Student: What surface does this antibody Fv cover, and what are the starting sequences?

Target, a bacterial DUF5678 domain-containing protein: MTDKKRFLEKNSILIKEFDRYVLEHPAFANKIPDNALVVMHLEGDDEFNNWAKETAQSVAEKDNPIVYVTITELKPVRSRIEKLKLELAA

Starting Fv: VH: QVQLVQSGAEVKKPGASVKVSCKASGYNIKKYIENWMRQAPGQGLEWMGWIAAFLDYATYADKFQGRVTFTLDTSISTAYMELSRLRSDDTAVYYCARSDRGRLFTQSLPGIWGQGTLVTVSS VL: DVVMTQSPLSLPVTLGQPASISCRSSQSLGESGVNSWLHWYLQKPGQSPQLLIYLASNRASGVPDRFSGSGSGTDFTLKISRVEAEDVGVYYCMQTYGFPHTFGQGTKLEIK

Computed backbone of the complex, before any changes:
Amino acid sequence: MTDKKRFLEKNSILIKEFDRYVLEHPAFANKIPDNALVVMHLEGDDEFNNWAKETAQSVAEKDNPIVYVTITELKPVRSRIEKLKLELAA
Amino acid sequence: QVQLVQSGAEVKKPGASVKVSCKASGYNIKKYIENWMRQAPGQGLEWMGWIAAFLDYATYADKFQGRVTFTLDTSISTAYMELSRLRSDDTAVYYCARSDRGRLFTQSLPGIWGQGTLVTVSS
Amino acid sequence: DVVMTQSPLSLPVTLGQPASISCRSSQSLGESGVNSWLHWYLQKPGQSPQLLIYLASNRASGVPDRFSGSGSGTDFTLKISRVEAEDVGVYYCMQTYGFPHTFGQGTKLEIK
């Protein structure tokens, strides 16, 4: 139960990162066949990758090629603060 | 052809429970997400949550958490929604809908809808 | 919750004329030009809703090409190029980006 929720949440995050990537690389979307099931993998996370692969295989129809998008590196999280102001109250 | 056929209308008293069935035909219910929505008389649509056999998972909108349960009987291709501790403002038409899968196997958007089941809660 | 606001709520139109329905979300529904997790439904009188447009701009199977969807981020539009009598009903937008999924209030399209 908890593992399935965790996997679904990770999958959602990676899908949204992939959508942002495709926005910056629009020609990439043309490489994905129509009717393909798109499966997110994150290199180094075997547990998630196995879950995603097995889940997609269990629902694929005869005419659903499976396309794996393996994210090999994510940029580290960094502060997005551009400017700040410090005020000392009495 | 893809079709969802729901159980008939129900009249209930406050405090009771109701269980609506949704029989799927024309597709393998194990491979899709089944959504549940409701519509109070004269009102708009409200999403209640979904269930998927292939994920062994169900999720519920916070408003319904603790009162609603989704189940599947895949041997007879049927989804169920049970709503407990009924109140008069639970009077609505209840709909099931199969996901339109698209390119993402976890895509939950409602595609094909059942005909609806009127549940009337009156004292 | 992501609030979906439709306008107008009532839309009287003349047969054969175009119609346009706006849907605005309180949060972005995805990246512009790739995936917008916004869908349109029509509920004809006495019927269950039917999917018209998914992911902002894709027509569902069997939907006439006079229906088109556009928009991204927070602003979305459904257009009907030539309204026919069978287009009467209530139109809903729905988002599946956030939890819970939410619908707009509906736009009732009528022939005047």

Tutor: It covers a largely nonpolar patch of helices and a strand, bordered by charged residues. The structures and effects on binding are a prediction model's presumably reasonable guesses, not measurements. Binder residues are marked heavy or light, and numbering is sequential along each chain.

Student: What comes of the first step, heavy T106->L with light F99->L?

Tutor: The pair is predicted to be beneficial and becomes the current lead. Heavy 106 trades a hydrogen bond to target N11 for packing against target L8 and W51, while light 99 makes no lasting contact either way. Covering nonpolar surface may explain the gain, though neither mutation is tested alone.

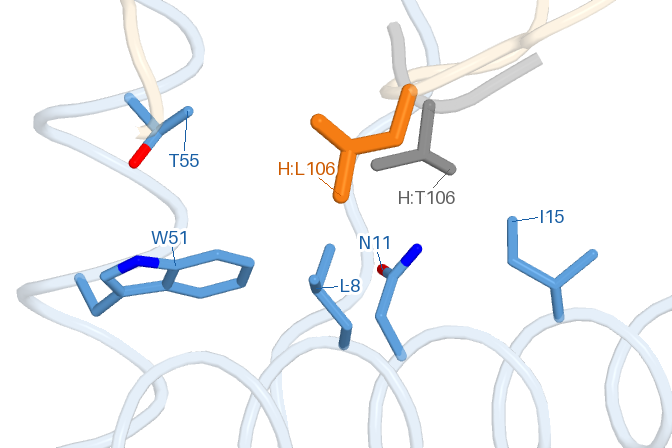
Heavy T106->L near target L8, N11 and W51, with the old side chain gray, the new one orange and target residues blue. In every panel, a dashed line is a polar contact in that particular model; some don't hold up in repeat predictions, and the text doesn't count them.

Student: And heavy D56->N with heavy Y57->N?

Tutor: The calculation strongly disfavors them. In the current lead, heavy D56 forms a salt bridge with target K4, and heavy Y57 lies against target K4, K5 and L8. The variant cannot be placed reliably, so blaming the lost charge and ring is only an inference.

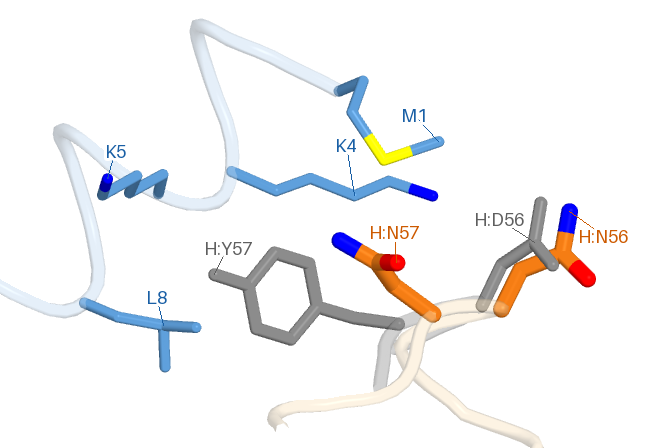
Heavy D56->N and Y57->N, laid onto the earlier pose, near target K4, K5 and L8.

Student: How about heavy R101->S with light W37->Y?

Tutor: That variant is inferior by the score. Serine gives up the arginine's salt bridge to target E61 and its hydrogen bond to the target V59 backbone. Light 37 moves from target I15 to K16 and hydrogen-bonds to D19, apparently without compensating.

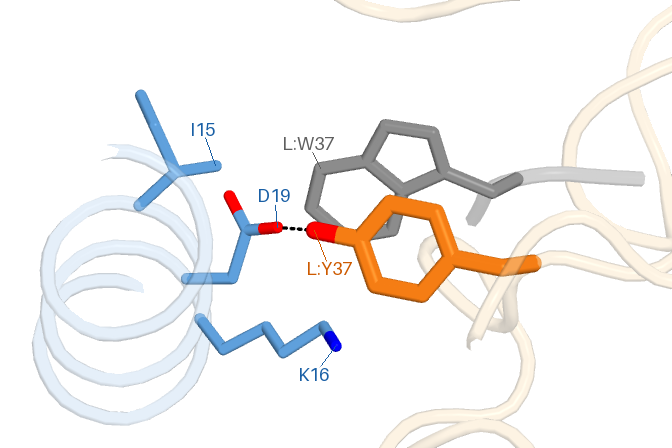
Light W37->Y beside target I15, K16 and D19.

Student: What if heavy R101->S comes with heavy R103->Y?

Tutor: This is predicted to be strongly deleterious. In the current lead, heavy R103 hydrogen-bonds to the backbone of target I32, P33 and D34. Removing both arginines may cost too many polar anchors, but the variant's placement is too uncertain to tell.

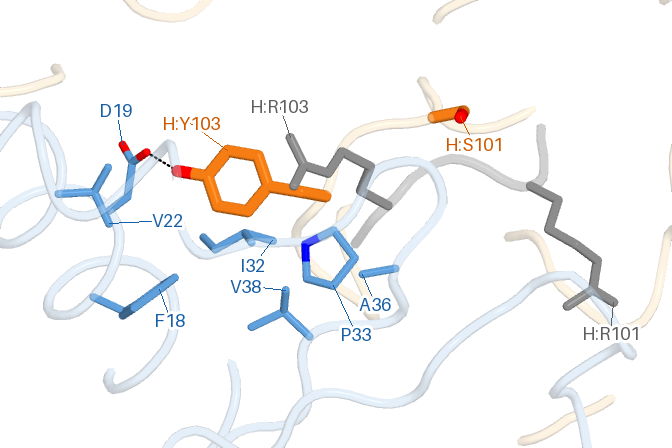
Heavy R101->S and R103->Y, with target I32, P33 and V38.

Student: And heavy R101->V with light Y97->D?

Tutor: They are disfavored by the calculation. Light 97 exchanges packing against target K16 for a salt bridge to it, but valine loses the arginine's hold on target V59 and E61. These steps suggest heavy R101 is useful, although it never changes alone.

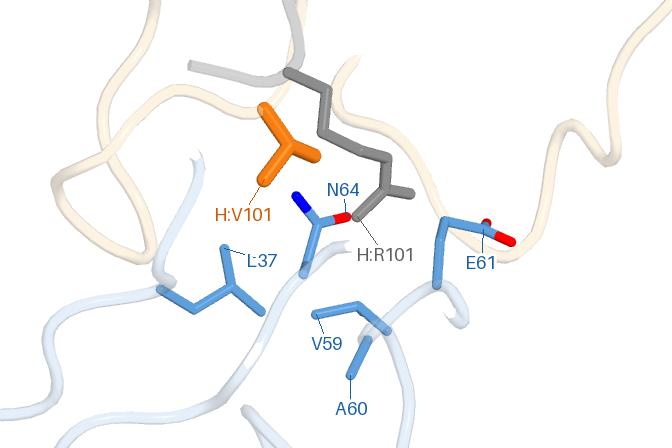
Heavy R101->V near target V59, E61 and N64.

Student: What do heavy E34->M and light Y97->W do?

Tutor: They are superior by the score, and both carry forward. Light W97 rests against target D19 as well as K16, while heavy 34 has no persistent contact before or after. Heavy L104 also gains packing with target I15 and V38. Either the broader ring or an indirect effect of methionine could be responsible.

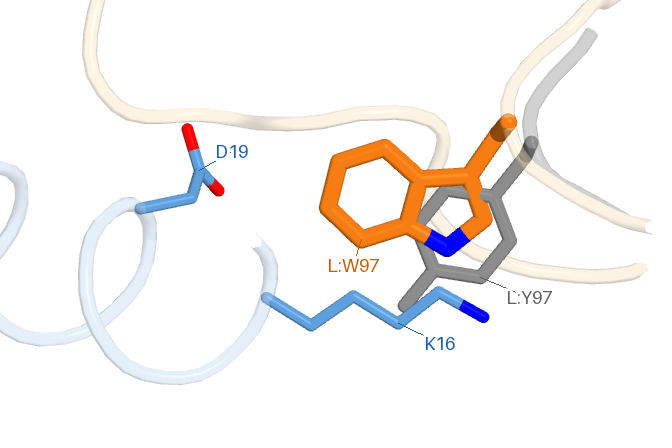
Light Y97->W beside target K16 and D19.

Student: What about heavy L109->Y alone?

Tutor: The calculation favors it, so it joins the current lead. Neither side chain steadily touches the target, and light E31 and S32 lose hydrogen bonds to target D19. The contacts do not explain this gain.

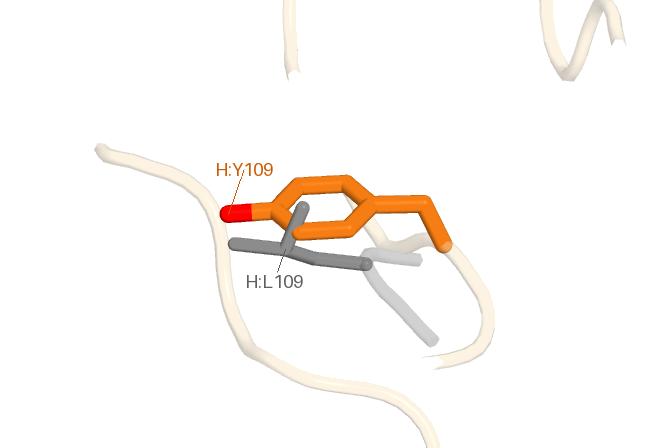
Heavy L109->Y, with no target residue close enough to draw.

Student: Next, heavy D56->E with heavy G102->M?

Tutor: That step is predicted to be deleterious. Glutamate keeps the salt bridge to target K4, and methionine, like glycine, only grazes the target. However, heavy R101 loses its bonds to target V59 and E61, perhaps because replacing the flexible glycine next door reshapes the loop.

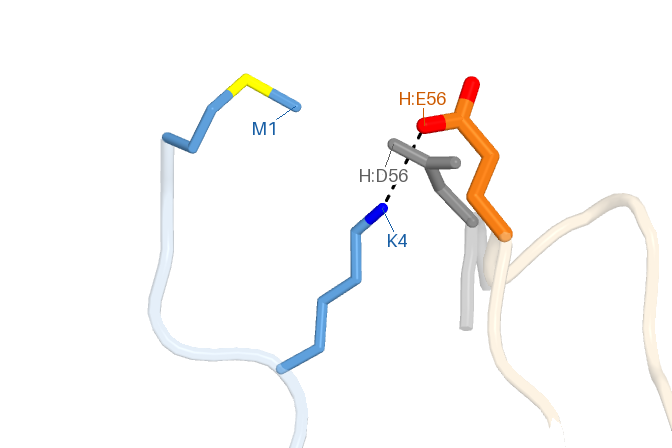
Heavy D56->E near target M1 and K4.

Student: How does heavy F54->L fare?

Tutor: It is far inferior by the score. Phenylalanine lies against target T55 and V59, whereas the leucine variant has no dependable placement. Since leucine is also nonpolar, the broad, flat ring seems to matter on this helix.

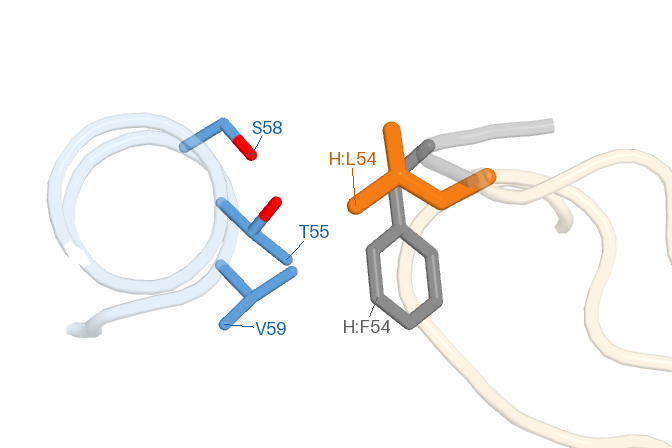
Heavy F54->L beside target T55, S58 and V59.

Student: And heavy L55->E with heavy D56->T?

Tutor: The pair is strongly disfavored by the calculation. Glutamate hydrogen-bonds to target W51 and T55, but leucine's packing with target L8 disappears, and threonine loses the salt bridge to target K4. The new bonds probably cannot repay those losses and the cost of partly burying a charge.

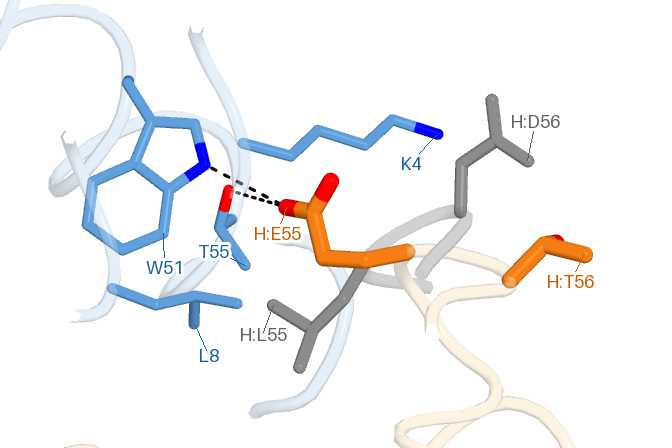
Heavy L55->E and D56->T among target K4, L8, W51 and T55.

Student: What happens with heavy F54->Y?

Tutor: It is predicted to be neutral, and the current lead keeps phenylalanine. Tyrosine covers the same target T55 and V59, supporting the idea that a ring is what counts here. Elsewhere, light N35 loses contact with target D19 without an evident net cost.

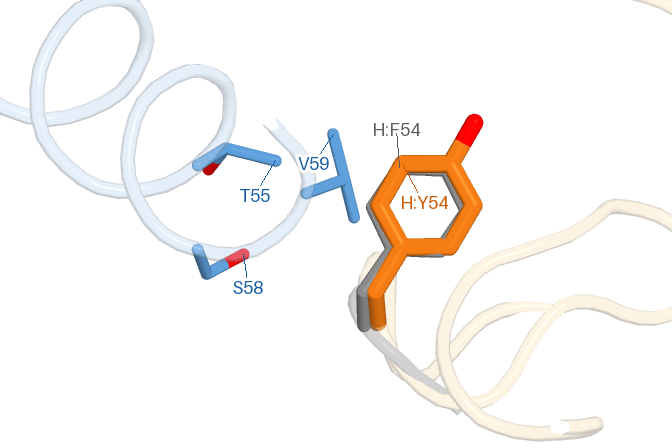
Heavy F54->Y beside target T55, S58 and V59.

Student: And heavy L104->W?

Tutor: This mutation is predicted to be beneficial and is kept. Leucine touches target I15, F18 and V38. Tryptophan retains those, reaches target V22 and D19, and hydrogen-bonds to D19. Its larger ring plausibly fills the space between helix and strand better, with an NH suited to the nearby carboxylate.

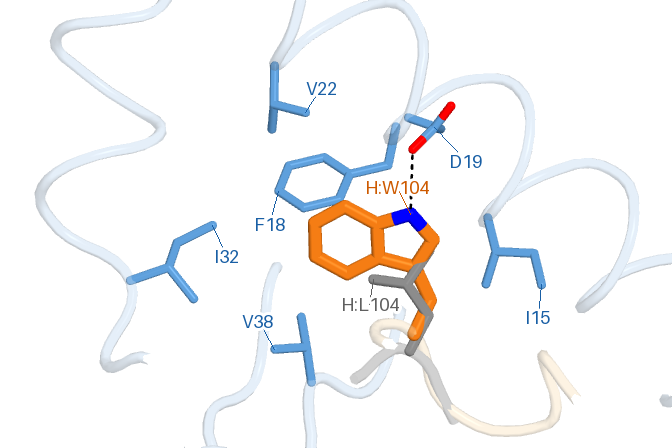
Heavy L104->W among target I15, F18, D19, V22 and V38.

Student: What about heavy F105->M?

Tutor: By the score, it is inferior. Methionine preserves the backbone hydrogen bonds and adds target W51 and A52, but loses target L37, while heavy W104 loses target V22. A rigid ring may brace this loop better than a flexible chain.

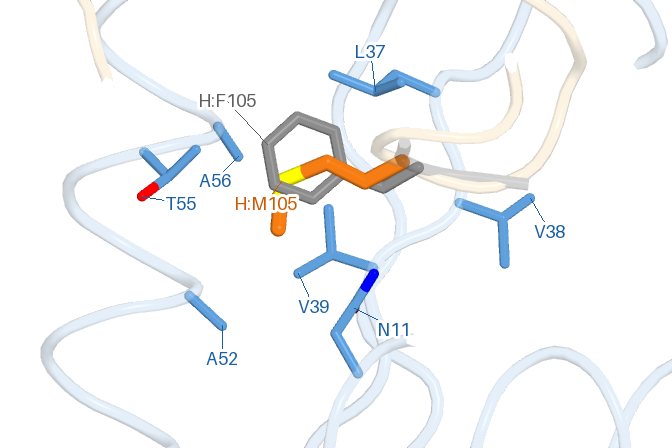
Heavy F105->M among target L37, V39, A52, T55 and A56.

Student: What if light W97->Y restores the tyrosine?

Tutor: The two are about level by the score, so tryptophan stays. Both rings lie against target K16 and keep a backbone hydrogen bond with it. This hints that heavy M34 contributed to the earlier paired gain, though the surrounding design has since changed.

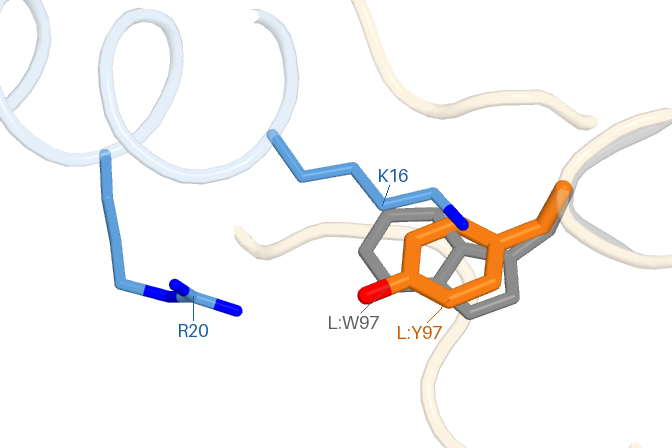
Light W97->Y near target K16 and R20.

Student: How do heavy F105->Y and heavy Q107->L fare together?

Tutor: They are predicted to be strongly deleterious. Tyrosine hydrogen-bonds to the target A52 backbone, but loses phenylalanine's backbone bonds to target N11 and V38 and its packing with V39. Heavy 107 goes from brushing target I15 to no stable contact. Accommodating the hydroxyl may displace the loop, although the leucine could share the blame.

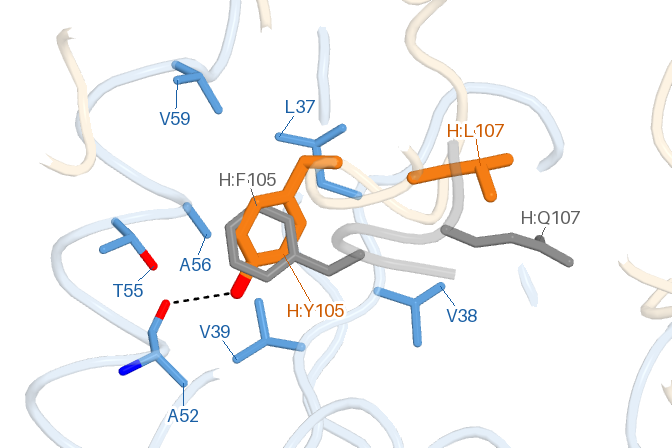
Heavy F105->Y and Q107->L, with target V38, V39, A52 and T55.

Student: And heavy R103->S with light E31->Y?

Tutor: The calculation disfavors them. Heavy 103, previously in only glancing contact, gains a backbone hydrogen bond with target V38. Light 31 trades its salt bridge to target R20 for hydrogen bonds and packing along that helix, while heavy W104 loses target D19. The lost interactions may outweigh the added ones.

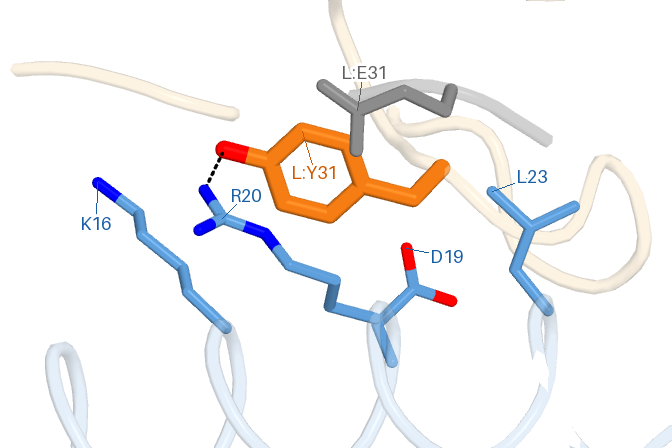
Light E31->Y beside target K16, D19, R20 and L23.

Student: Which design ranks highest overall?

Tutor: The one carrying heavy E34->M, L104->W, T106->L and L109->Y, with light Y97->W and F99->L. It is far superior to the start by the score, and its interface is predicted with confidence.

Its sequence: VH: QVQLVQSGAEVKKPGASVKVSCKASGYNIKKYIMNWMRQAPGQGLEWMGWIAAFLDYATYADKFQGRVTFTLDTSISTAYMELSRLRSDDTAVYYCARSDRGRWFLQSYPGIWGQGTLVTVSS VL: DVVMTQSPLSLPVTLGQPASISCRSSQSLGESGVNSWLHWYLQKPGQSPQLLIYLASNRASGVPDRFSGSGSGTDFTLKISRVEAEDVGVYYCMQTWGLPHTFGQGTKLEIK

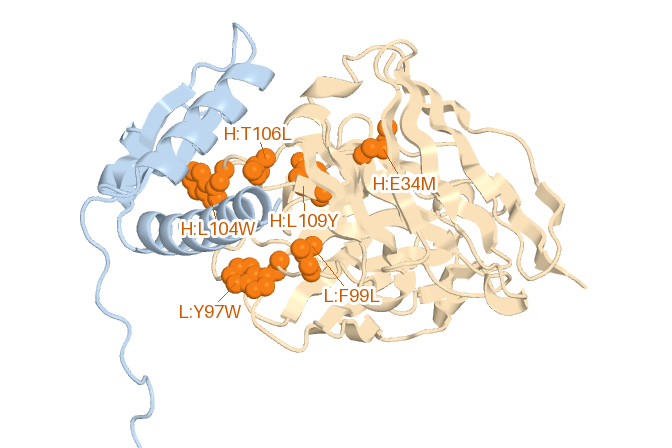
The whole final complex, with the target pale blue, the binder pale orange and side chains that differ from the start as orange spheres.

Student: So what does this target want from a binder?

Tutor: The predictions favor a bulky, nonpolar center on the third heavy-chain loop: heavy W104 between target I15, F18 and V38 and bonded to D19, heavy F105 against target L37, V39 and A56, and probably heavy L106 against target W51. Beside that center, they favor an aromatic ring at heavy 54 over target T55 and V59, and accept tryptophan or tyrosine at light 97 along target K16.

Paired mutations suggest, less firmly, keeping heavy L55 and Y57 on target L8, acidic residues at heavy 56 and light 31 facing target K4 and R20 respectively, and heavy R101 at the target V59 backbone with glycine next to it. The predictions argue against removing the rings at heavy 54 or 105, and against trading established packing and salt bridges for new contacts that merely look plentiful.